# Designing a minibinder for ribosomal protein uL23

Our target is the large ribosomal subunit protein uL23 from Staphylococcus aureus.

Here is the target sequence: MEARDILKRPVITEKSSEAMAEDKYTFDVDTRVNKTQVKMAVEEIFNVKVASVNIMNYKPKKKRMGRYQGYTNKRRKAIVTLKEGSIDLFN

And here is our starting minibinder: DEELIAELDFSAFSPEQQEIARRMLRFFRRQGLSADEVGLDEDDNLIARPPNPAIEFAFDFLNDIFSRRQRREFADLLVEFLRRWRRRNQ

A model of the two together, with the target as the first chain:
Amino acid sequence: MEARDILKRPVITEKSSEAMAEDKYTFDVDTRVNKTQVKMAVEEIFNVKVASVNIMNYKPKKKRMGRYQGYTNKRRKAIVTLKEGSIDLFN
Amino acid sequence: DEELIAELDFSAFSPEQQEIARRMLRFFRRQGLSADEVGLDEDDNLIARPPNPAIEFAFDFLNDIFSRRQRREFADLLVEFLRRWRRRNQ
């Protein structure tokens, strides 16, 4: 599984932007990956060194579309803490 | 960067997209992207030549959130921004 398949998109919110002051960066990641795979992907793509990765799993949520109810897709997010370098994408 | 970005026309983008676009312009400049490395493929996907993993990751994100028309508009903005920045910093 390639790094771009592991690391899907940045999560850019007010909360994630505030976390950057602590060298923490949030990404949507593939639902099948573990901490080690996320670490390797971030280091490869951004040429940085990762101190830690925290994985968060988001359950599908009920979704209303007119008179229909359904579920959102499963989501997995990773908060990556850097020990060297920065990811300026979030500035 | 802020003075140059303020001179650009973001009217093709929603207010939320405009903030993302501004952040991306700064990111690409910091990555050392030059105007002649920016391109569009057959489907108007933003691409960089030669490949760069961080730039490709950011372009993949933009290609997902921008329409074909917006990708073309963003490419024009990015090229203009990078050229103006280069001139000011020679």

Every structure and every verdict on binding here is a computed prediction, not a measurement.

## Variant 1

We begin with two substitutions in binder helix 3, Pro53 to Tyr and Phe57 to Tyr. What follows is impaired predicted binding. Originally, Pro53 rests on target Ile45, while Phe57 nestles among target residues including Leu7, Pro10, Phe27 and Phe46. That greasy pocket may dislike a hydroxyl, but the variant cannot be placed reliably, and we cannot separate the substitutions. The starting design remains the parent, the best design so far, on which we build.

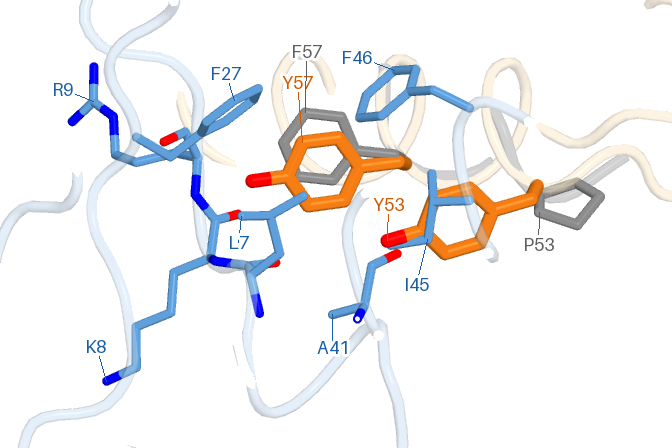
Phe57 to Tyr and Pro53 to Tyr are overlaid on the parent's pose near target Leu7, Phe27, Ile45 and Phe46, with old side chains gray, new ones orange and target residues blue. Throughout, dashed lines are the polar contacts of just the one model drawn; some don't hold up in repeat predictions, and the text doesn't count them.

## Variant 2

Next come Glu19 to Met in helix 2 and Asp64 to Glu in helix 3. The pair enhances predicted affinity. Neither old residue holds a steady contact. Now Met19 lies against target Ile12, and Glu64, one carbon longer than aspartate, reaches target Arg9 to form a salt bridge. Either could account for the gain, and we carry both forward.

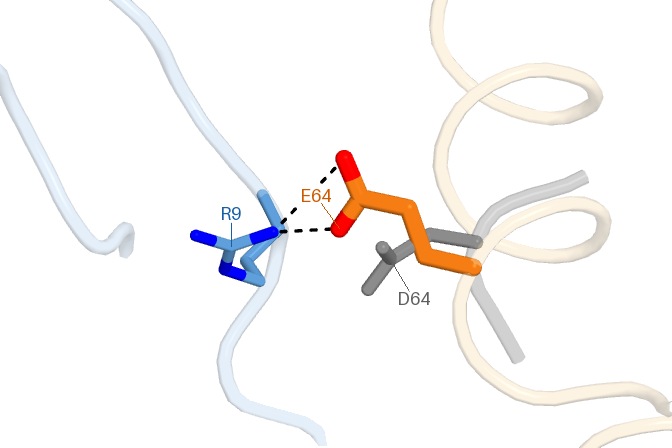
Asp64 to Glu appears beside target Arg9.

## Variant 3

Introducing Phe59 to Leu into helix 3 raises the modelled affinity. Neither side chain steadily touches the target. Binder Arg23 does gain packing against target Asn91, so perhaps the helices settle differently, but the contacts offer no direct explanation. Leu59 joins the parent.

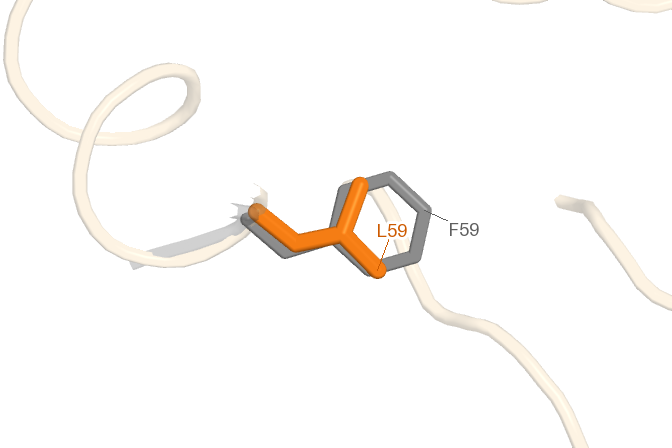
Phe59 to Leu is shown with no target residue close enough to draw.

## Variant 4

Take Phe27 to Val in binder helix 2, with Ala58 to Tyr in helix 3. On this prediction, they would make binding weaker. Where Ala58 only grazes target Leu89, Tyr58 packs against target Phe46 and Leu89 and hydrogen-bonds to the Asp88 backbone. But binder positions 27 and 57 both lose Leu89, and Met19 loses target Ile12. The losses apparently outweigh the gains, and we keep the parent.

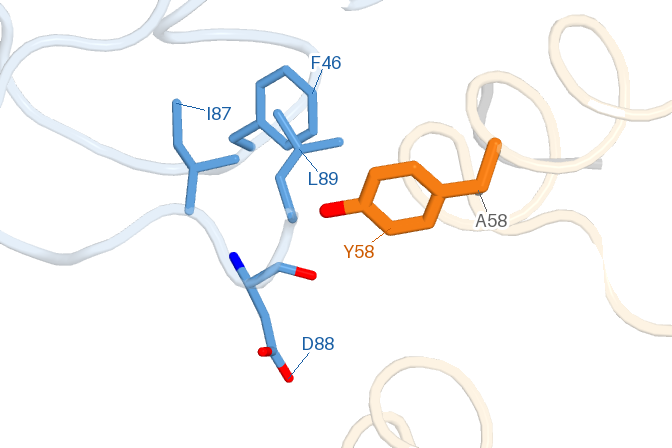
Ala58 to Tyr appears with target Phe46, Ile87, Asp88 and Leu89.

## Variant 5

In the model, Phe57 to Val renders the binder far less sticky toward the target. The parent's ring reaches from helix 3 to target residues Leu7 through Pro10, along with Phe27, Ile45, Phe46 and Leu89. With valine, no dependable arrangement emerges. It is hydrophobic too, but presumably too short to fill this pocket. Phe57 stays.

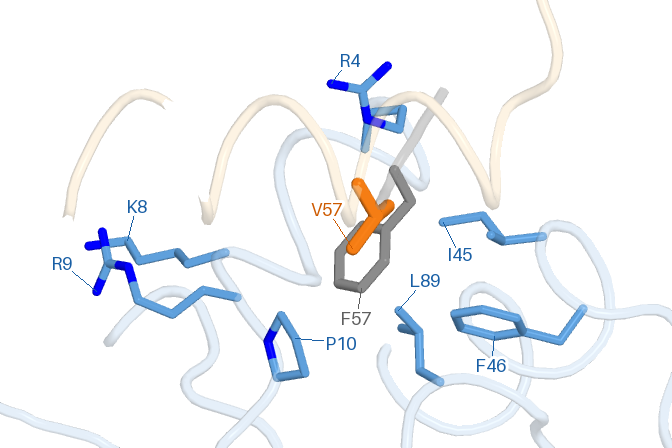
Phe57 to Val is shown among target Lys8, Arg9, Pro10, Phe46 and Leu89.

## Variant 6

Carrying Ala54 to Tyr and Phe57 to Tyr in helix 3, the binder is predicted to bind much worse than the parent. Ala54 lies against target Phe46, close enough for its backbone to hydrogen-bond with that of target Ile45. Tyrosine could crowd either site, though the variant's placement is too uncertain to tell. We keep neither.

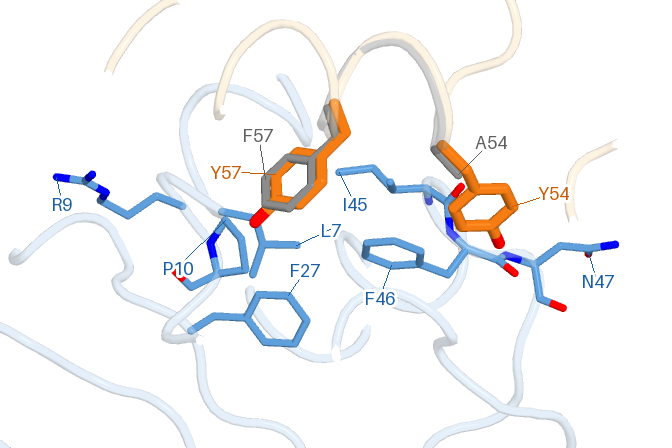
Ala54 to Tyr and Phe57 to Tyr are laid onto the parent's pose near target Pro10, Phe27, Ile45 and Phe46.

## Variant 7

Now helix 3 is changed by Ala58 to Gly and Phe61 to Trp. The computed result is impaired binding. Trp61 preserves the packing against target Arg9 and Pro10 and adds Ile12, but binder Met19 loses Ile12, and Arg23 loses its hydrogen bond to target Ser17. The larger ring may displace the methionine, while glycine, with no lasting target contact, may loosen the helix. The parent stands.

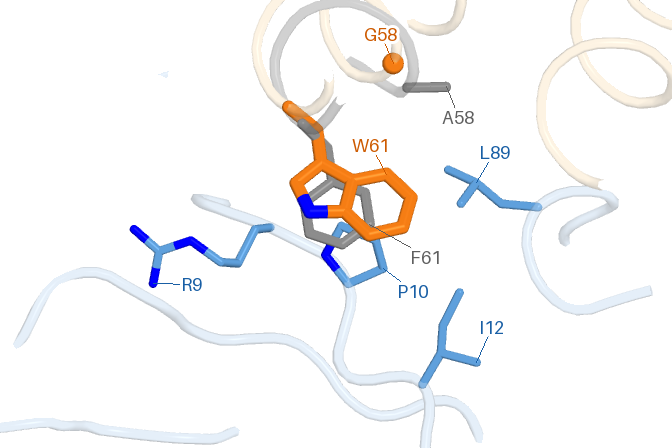
Phe61 to Trp and Ala58 to Gly appear with target Arg9, Pro10, Ile12 and Leu89.

## Variant 8

The Met19 to Arg substitution in helix 2 reduces expected affinity. Methionine leans on target Ile12, whereas arginine finds no stable partner. A charged tip probably suits that nonpolar surface poorly, so we retain Met19.

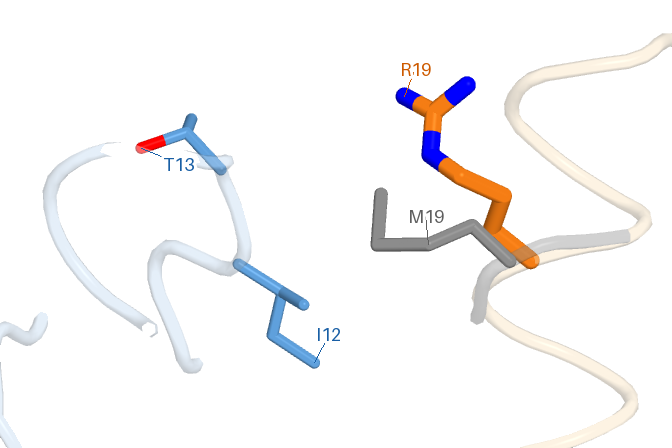
Met19 to Arg is shown beside target Ile12 and Thr13.

## Variant 9

Introducing Met24 to Leu in helix 2 and Phe57 to Leu in helix 3 sharply lowers predicted affinity. Both original residues touch target Leu89, and the variant has no trustworthy docked structure. Leucine, like valine, may underfill the pocket around position 57, although the substitution at 24 could contribute. Neither goes forward.

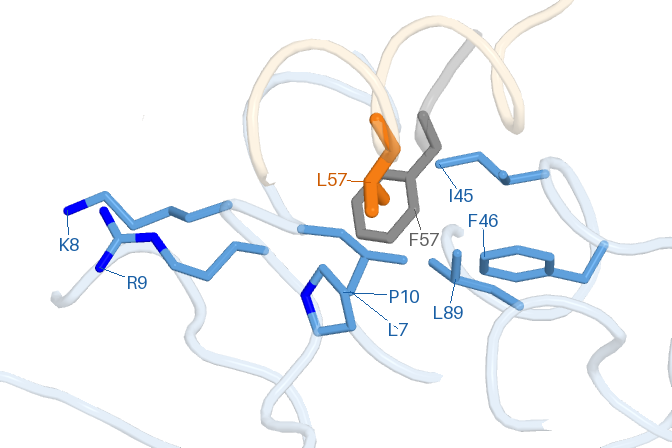
Phe57 to Leu appears among target Leu7, Pro10, Ile45, Phe46 and Leu89.

## Variant 10

What about Pro53 to Tyr with Glu64 to Gln, both in helix 3? On this prediction, binding would be much weaker. In the parent, Pro53 meets target Ile45 and Glu64 pairs with target Arg9. Glutamine lacks the charge for that salt bridge, and tyrosine may be too bulky, but the model cannot settle on a placement. We stay with the parent.

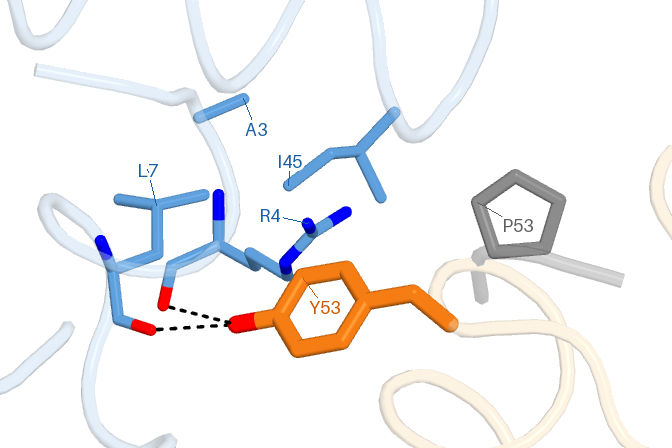
Pro53 to Tyr is shown with target Ala3, Arg4, Leu7 and Ile45.

## Variant 11

Glu56 to Asp, in helix 3, leaves the modelled binder about as sticky as before. Glutamate forms a salt bridge with target Arg4, which the shorter aspartate hardly reaches. That bridge seems dispensable, perhaps because binder Asp60 also pairs with Arg4. The parent keeps Glu56.

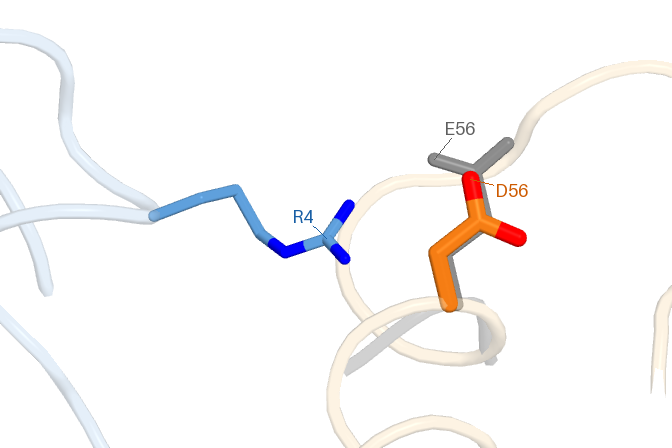
Glu56 to Asp appears beside target Arg4.

## Variant 12

Carrying Arg23 to Leu in helix 2, the binder is expected to bind better than the parent. Arginine's hydrogen bonds to target Ser17 and the Phe90 backbone disappear, while leucine still rests against Phe90. Notice the binder neighbours: Met19 gains target Thr13 and Glu14, Met24 moves from target Leu89 to Phe90, and Arg26 releases the target Asn91 backbone. The helix seems to trade hydrogen bonds for more favorable packing. Leu23 goes forward.

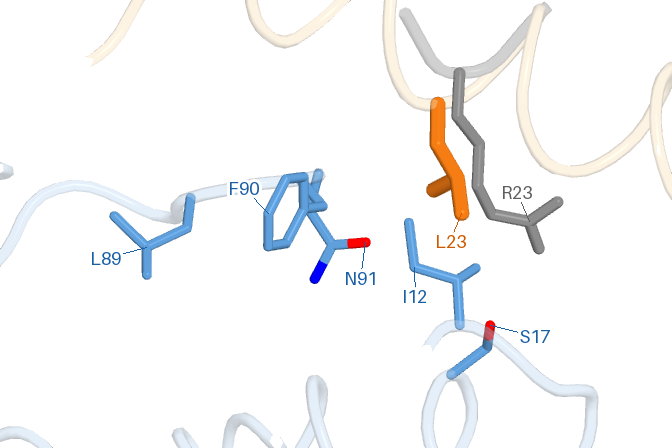
Arg23 to Leu is shown with target Ile12, Ser17, Leu89, Phe90 and Asn91.

## Variant 13

Over in helix 4, the binder is changed by Glu73 to Arg and Val79 to Arg. What follows is enhanced predicted binding. Neither position steadily engages the target before or after, and binder Leu23 even loses target Phe90, so the contacts do not explain this gain. Both arginines enter the parent.

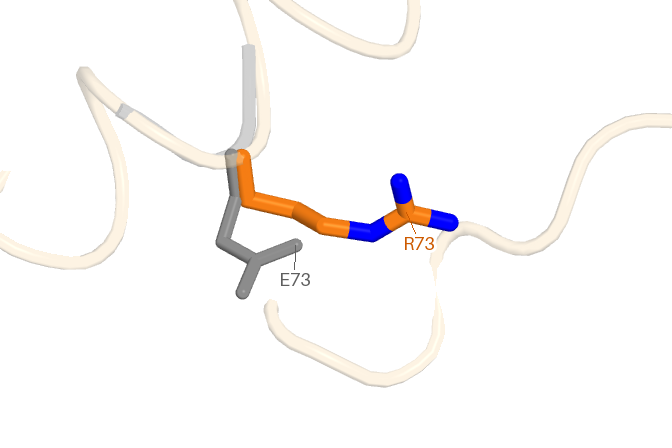
Glu73 to Arg appears with no target residue near enough to draw.

## Variant 14

Together, Met24 to Phe and Arg26 to Tyr in helix 2 greatly reduce computed affinity. In the parent, Met24 presses against target Phe90, which Arg26 only brushes. Rigid rings may fit here less readily than flexible chains, but without a reliable structure, that is conjecture. We leave both behind.

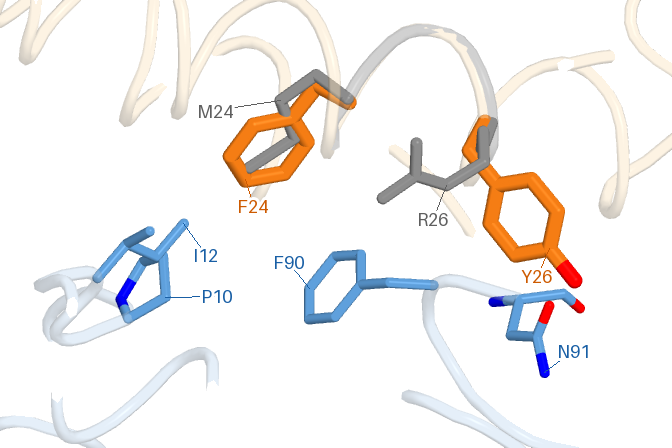
Met24 to Phe and Arg26 to Tyr are overlaid on the parent's pose near target Pro10, Ile12, Phe90 and Asn91.

## Variant 15

Introducing Glu56 to Leu and Phe57 to His into helix 3 lowers predicted affinity steeply. By now Glu56 only skims target Arg4, while Phe57 still fills its pocket. Suspicion therefore falls on the smaller, more polar histidine, although it is not tested alone and the new contacts are uncertain. The parent is unchanged.

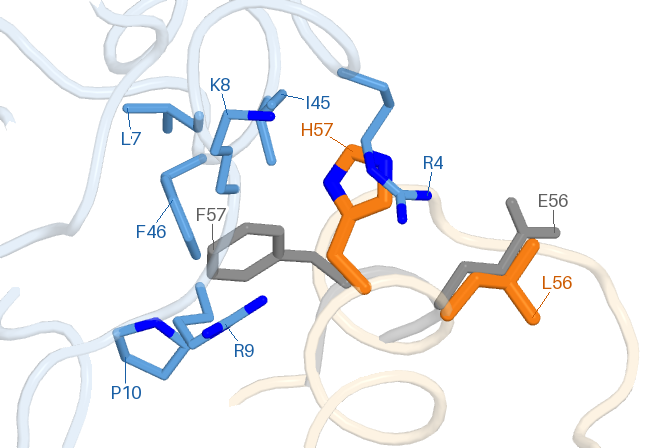
Phe57 to His and Glu56 to Leu are laid onto the parent's pose near target Arg4, Leu7, Pro10 and Phe46.

## Variant 16

On this prediction, Met19 to Ala would make binding far weaker. Methionine stretches from helix 2 across target Ile12, Thr13 and Glu14, and alanine holds none of them. Other contacts shift too: binder Met24 slips from target Phe90 back to Leu89, and binder Phe27 loses target Phe46. The long side chain may help position the whole helix, and we keep it.

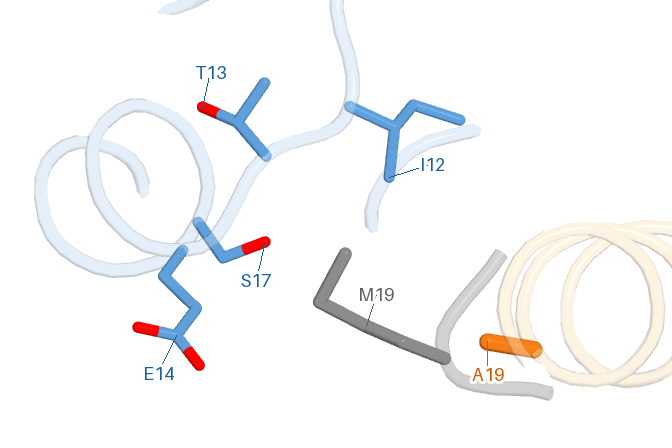
Met19 to Ala appears with target Ile12, Thr13, Glu14 and Ser17.

## Variant 17

Consider Ala54 to Ser and Glu64 to Pro, both in helix 3. They render the modelled binder much less sticky, with no convincing bound arrangement. Serine adds polarity where alanine meets target Phe46. Proline cannot form the salt bridge to target Arg9 and tends to disrupt helices. Either might be responsible, and we take neither.

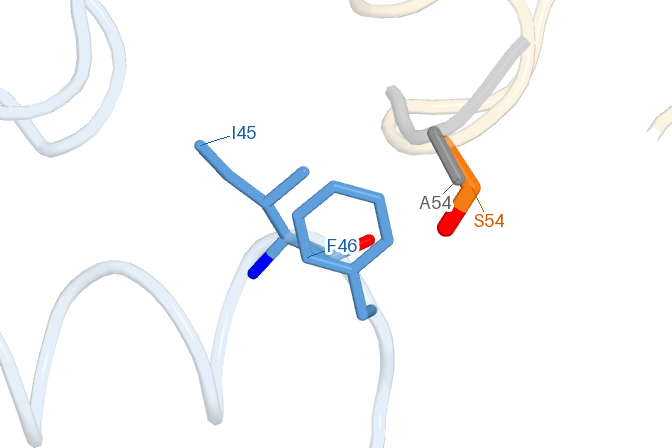
Ala54 to Ser is overlaid on the parent's pose beside target Ile45 and Phe46.

## Variant 18

Carrying Phe10 to Leu in a loop and Leu23 to Arg in helix 2, the binder is predicted to bind far worse than the parent. Leu23, now resting on target Met20, gives way to an arginine that restores the hydrogen bonds to target Ser17 and the Phe90 backbone. Meanwhile, binder Met19, Met24 and Phe27 lose target Thr13, Phe90 and Phe46, respectively. This broadly reverses variant 12, though position 10, with no steady target contact either way, may matter indirectly. We keep the parent.

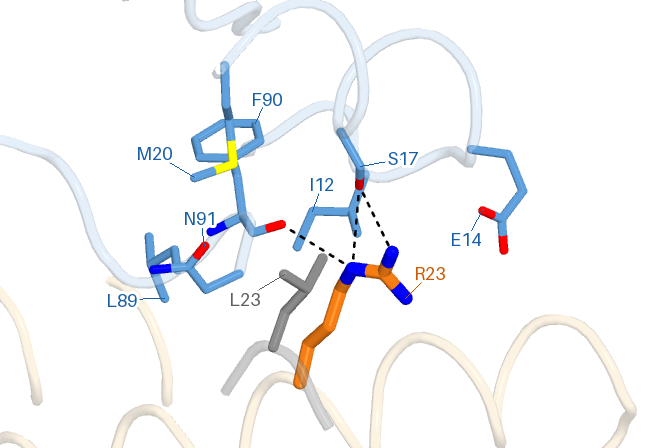
Leu23 to Arg is shown with target Ile12, Ser17, Met20, Phe90 and Asn91.

## What this target wants

Our best design is variant 13, predicted to bind far better than the start, with a confidently modelled interface. It carries Glu19 to Met, Arg23 to Leu, Phe59 to Leu, Asp64 to Glu, Glu73 to Arg and Val79 to Arg.

Here is its sequence: DEELIAELDFSAFSPEQQMIARLMLRFFRRQGLSADEVGLDEDDNLIARPPNPAIEFALDFLNEIFSRRQRRRFADLLREFLRRWRRRNQ

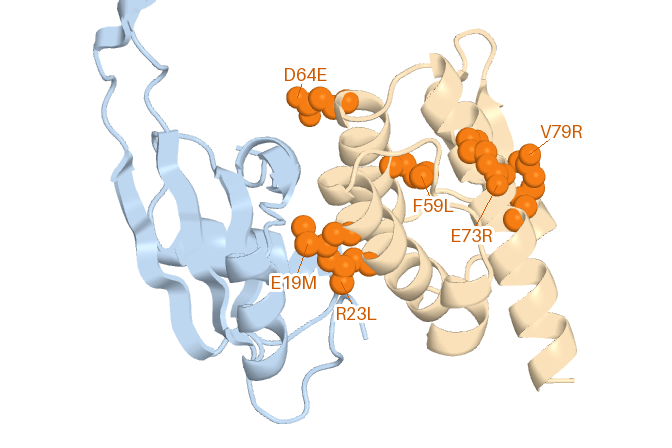
The whole final complex shows the target in pale blue and the binder in pale orange, with side chains that differ from the start as orange spheres.

So what do we take away? On binder helix 3, the predictions favor phenylalanine at 57, in the pocket lined by target Leu7, Pro10, Phe27 and Phe46. Every variant replacing it fares worse, though only valine is tested alone. Around it, compact Pro53 and Ala54 meet target Ile45 and Phe46, and Phe61 covers target Arg9 and Pro10. Acidic side chains at 60 and 64 pair with target Arg4 and Arg9, while 56 accepts either acid.

On helix 2, the predictions favor hydrophobic packing: a long methionine at 19 across target Ile12 to Glu14, and leucine at 23 near target Met20. Binder Met24 and Phe27 complete that surface against target Phe90. Away from the interface, Leu59 and the pair Arg73 and Arg79 are favored for reasons the contacts leave open.

The predictions discourage arginine at 19 or 23, alanine at 19 and valine at 57. More tentatively, since these substitutions come in pairs, they also discourage extra bulk at 24, 53, 54, 58 or 61, loss of the charge at 64, and glycine or proline within helix 3.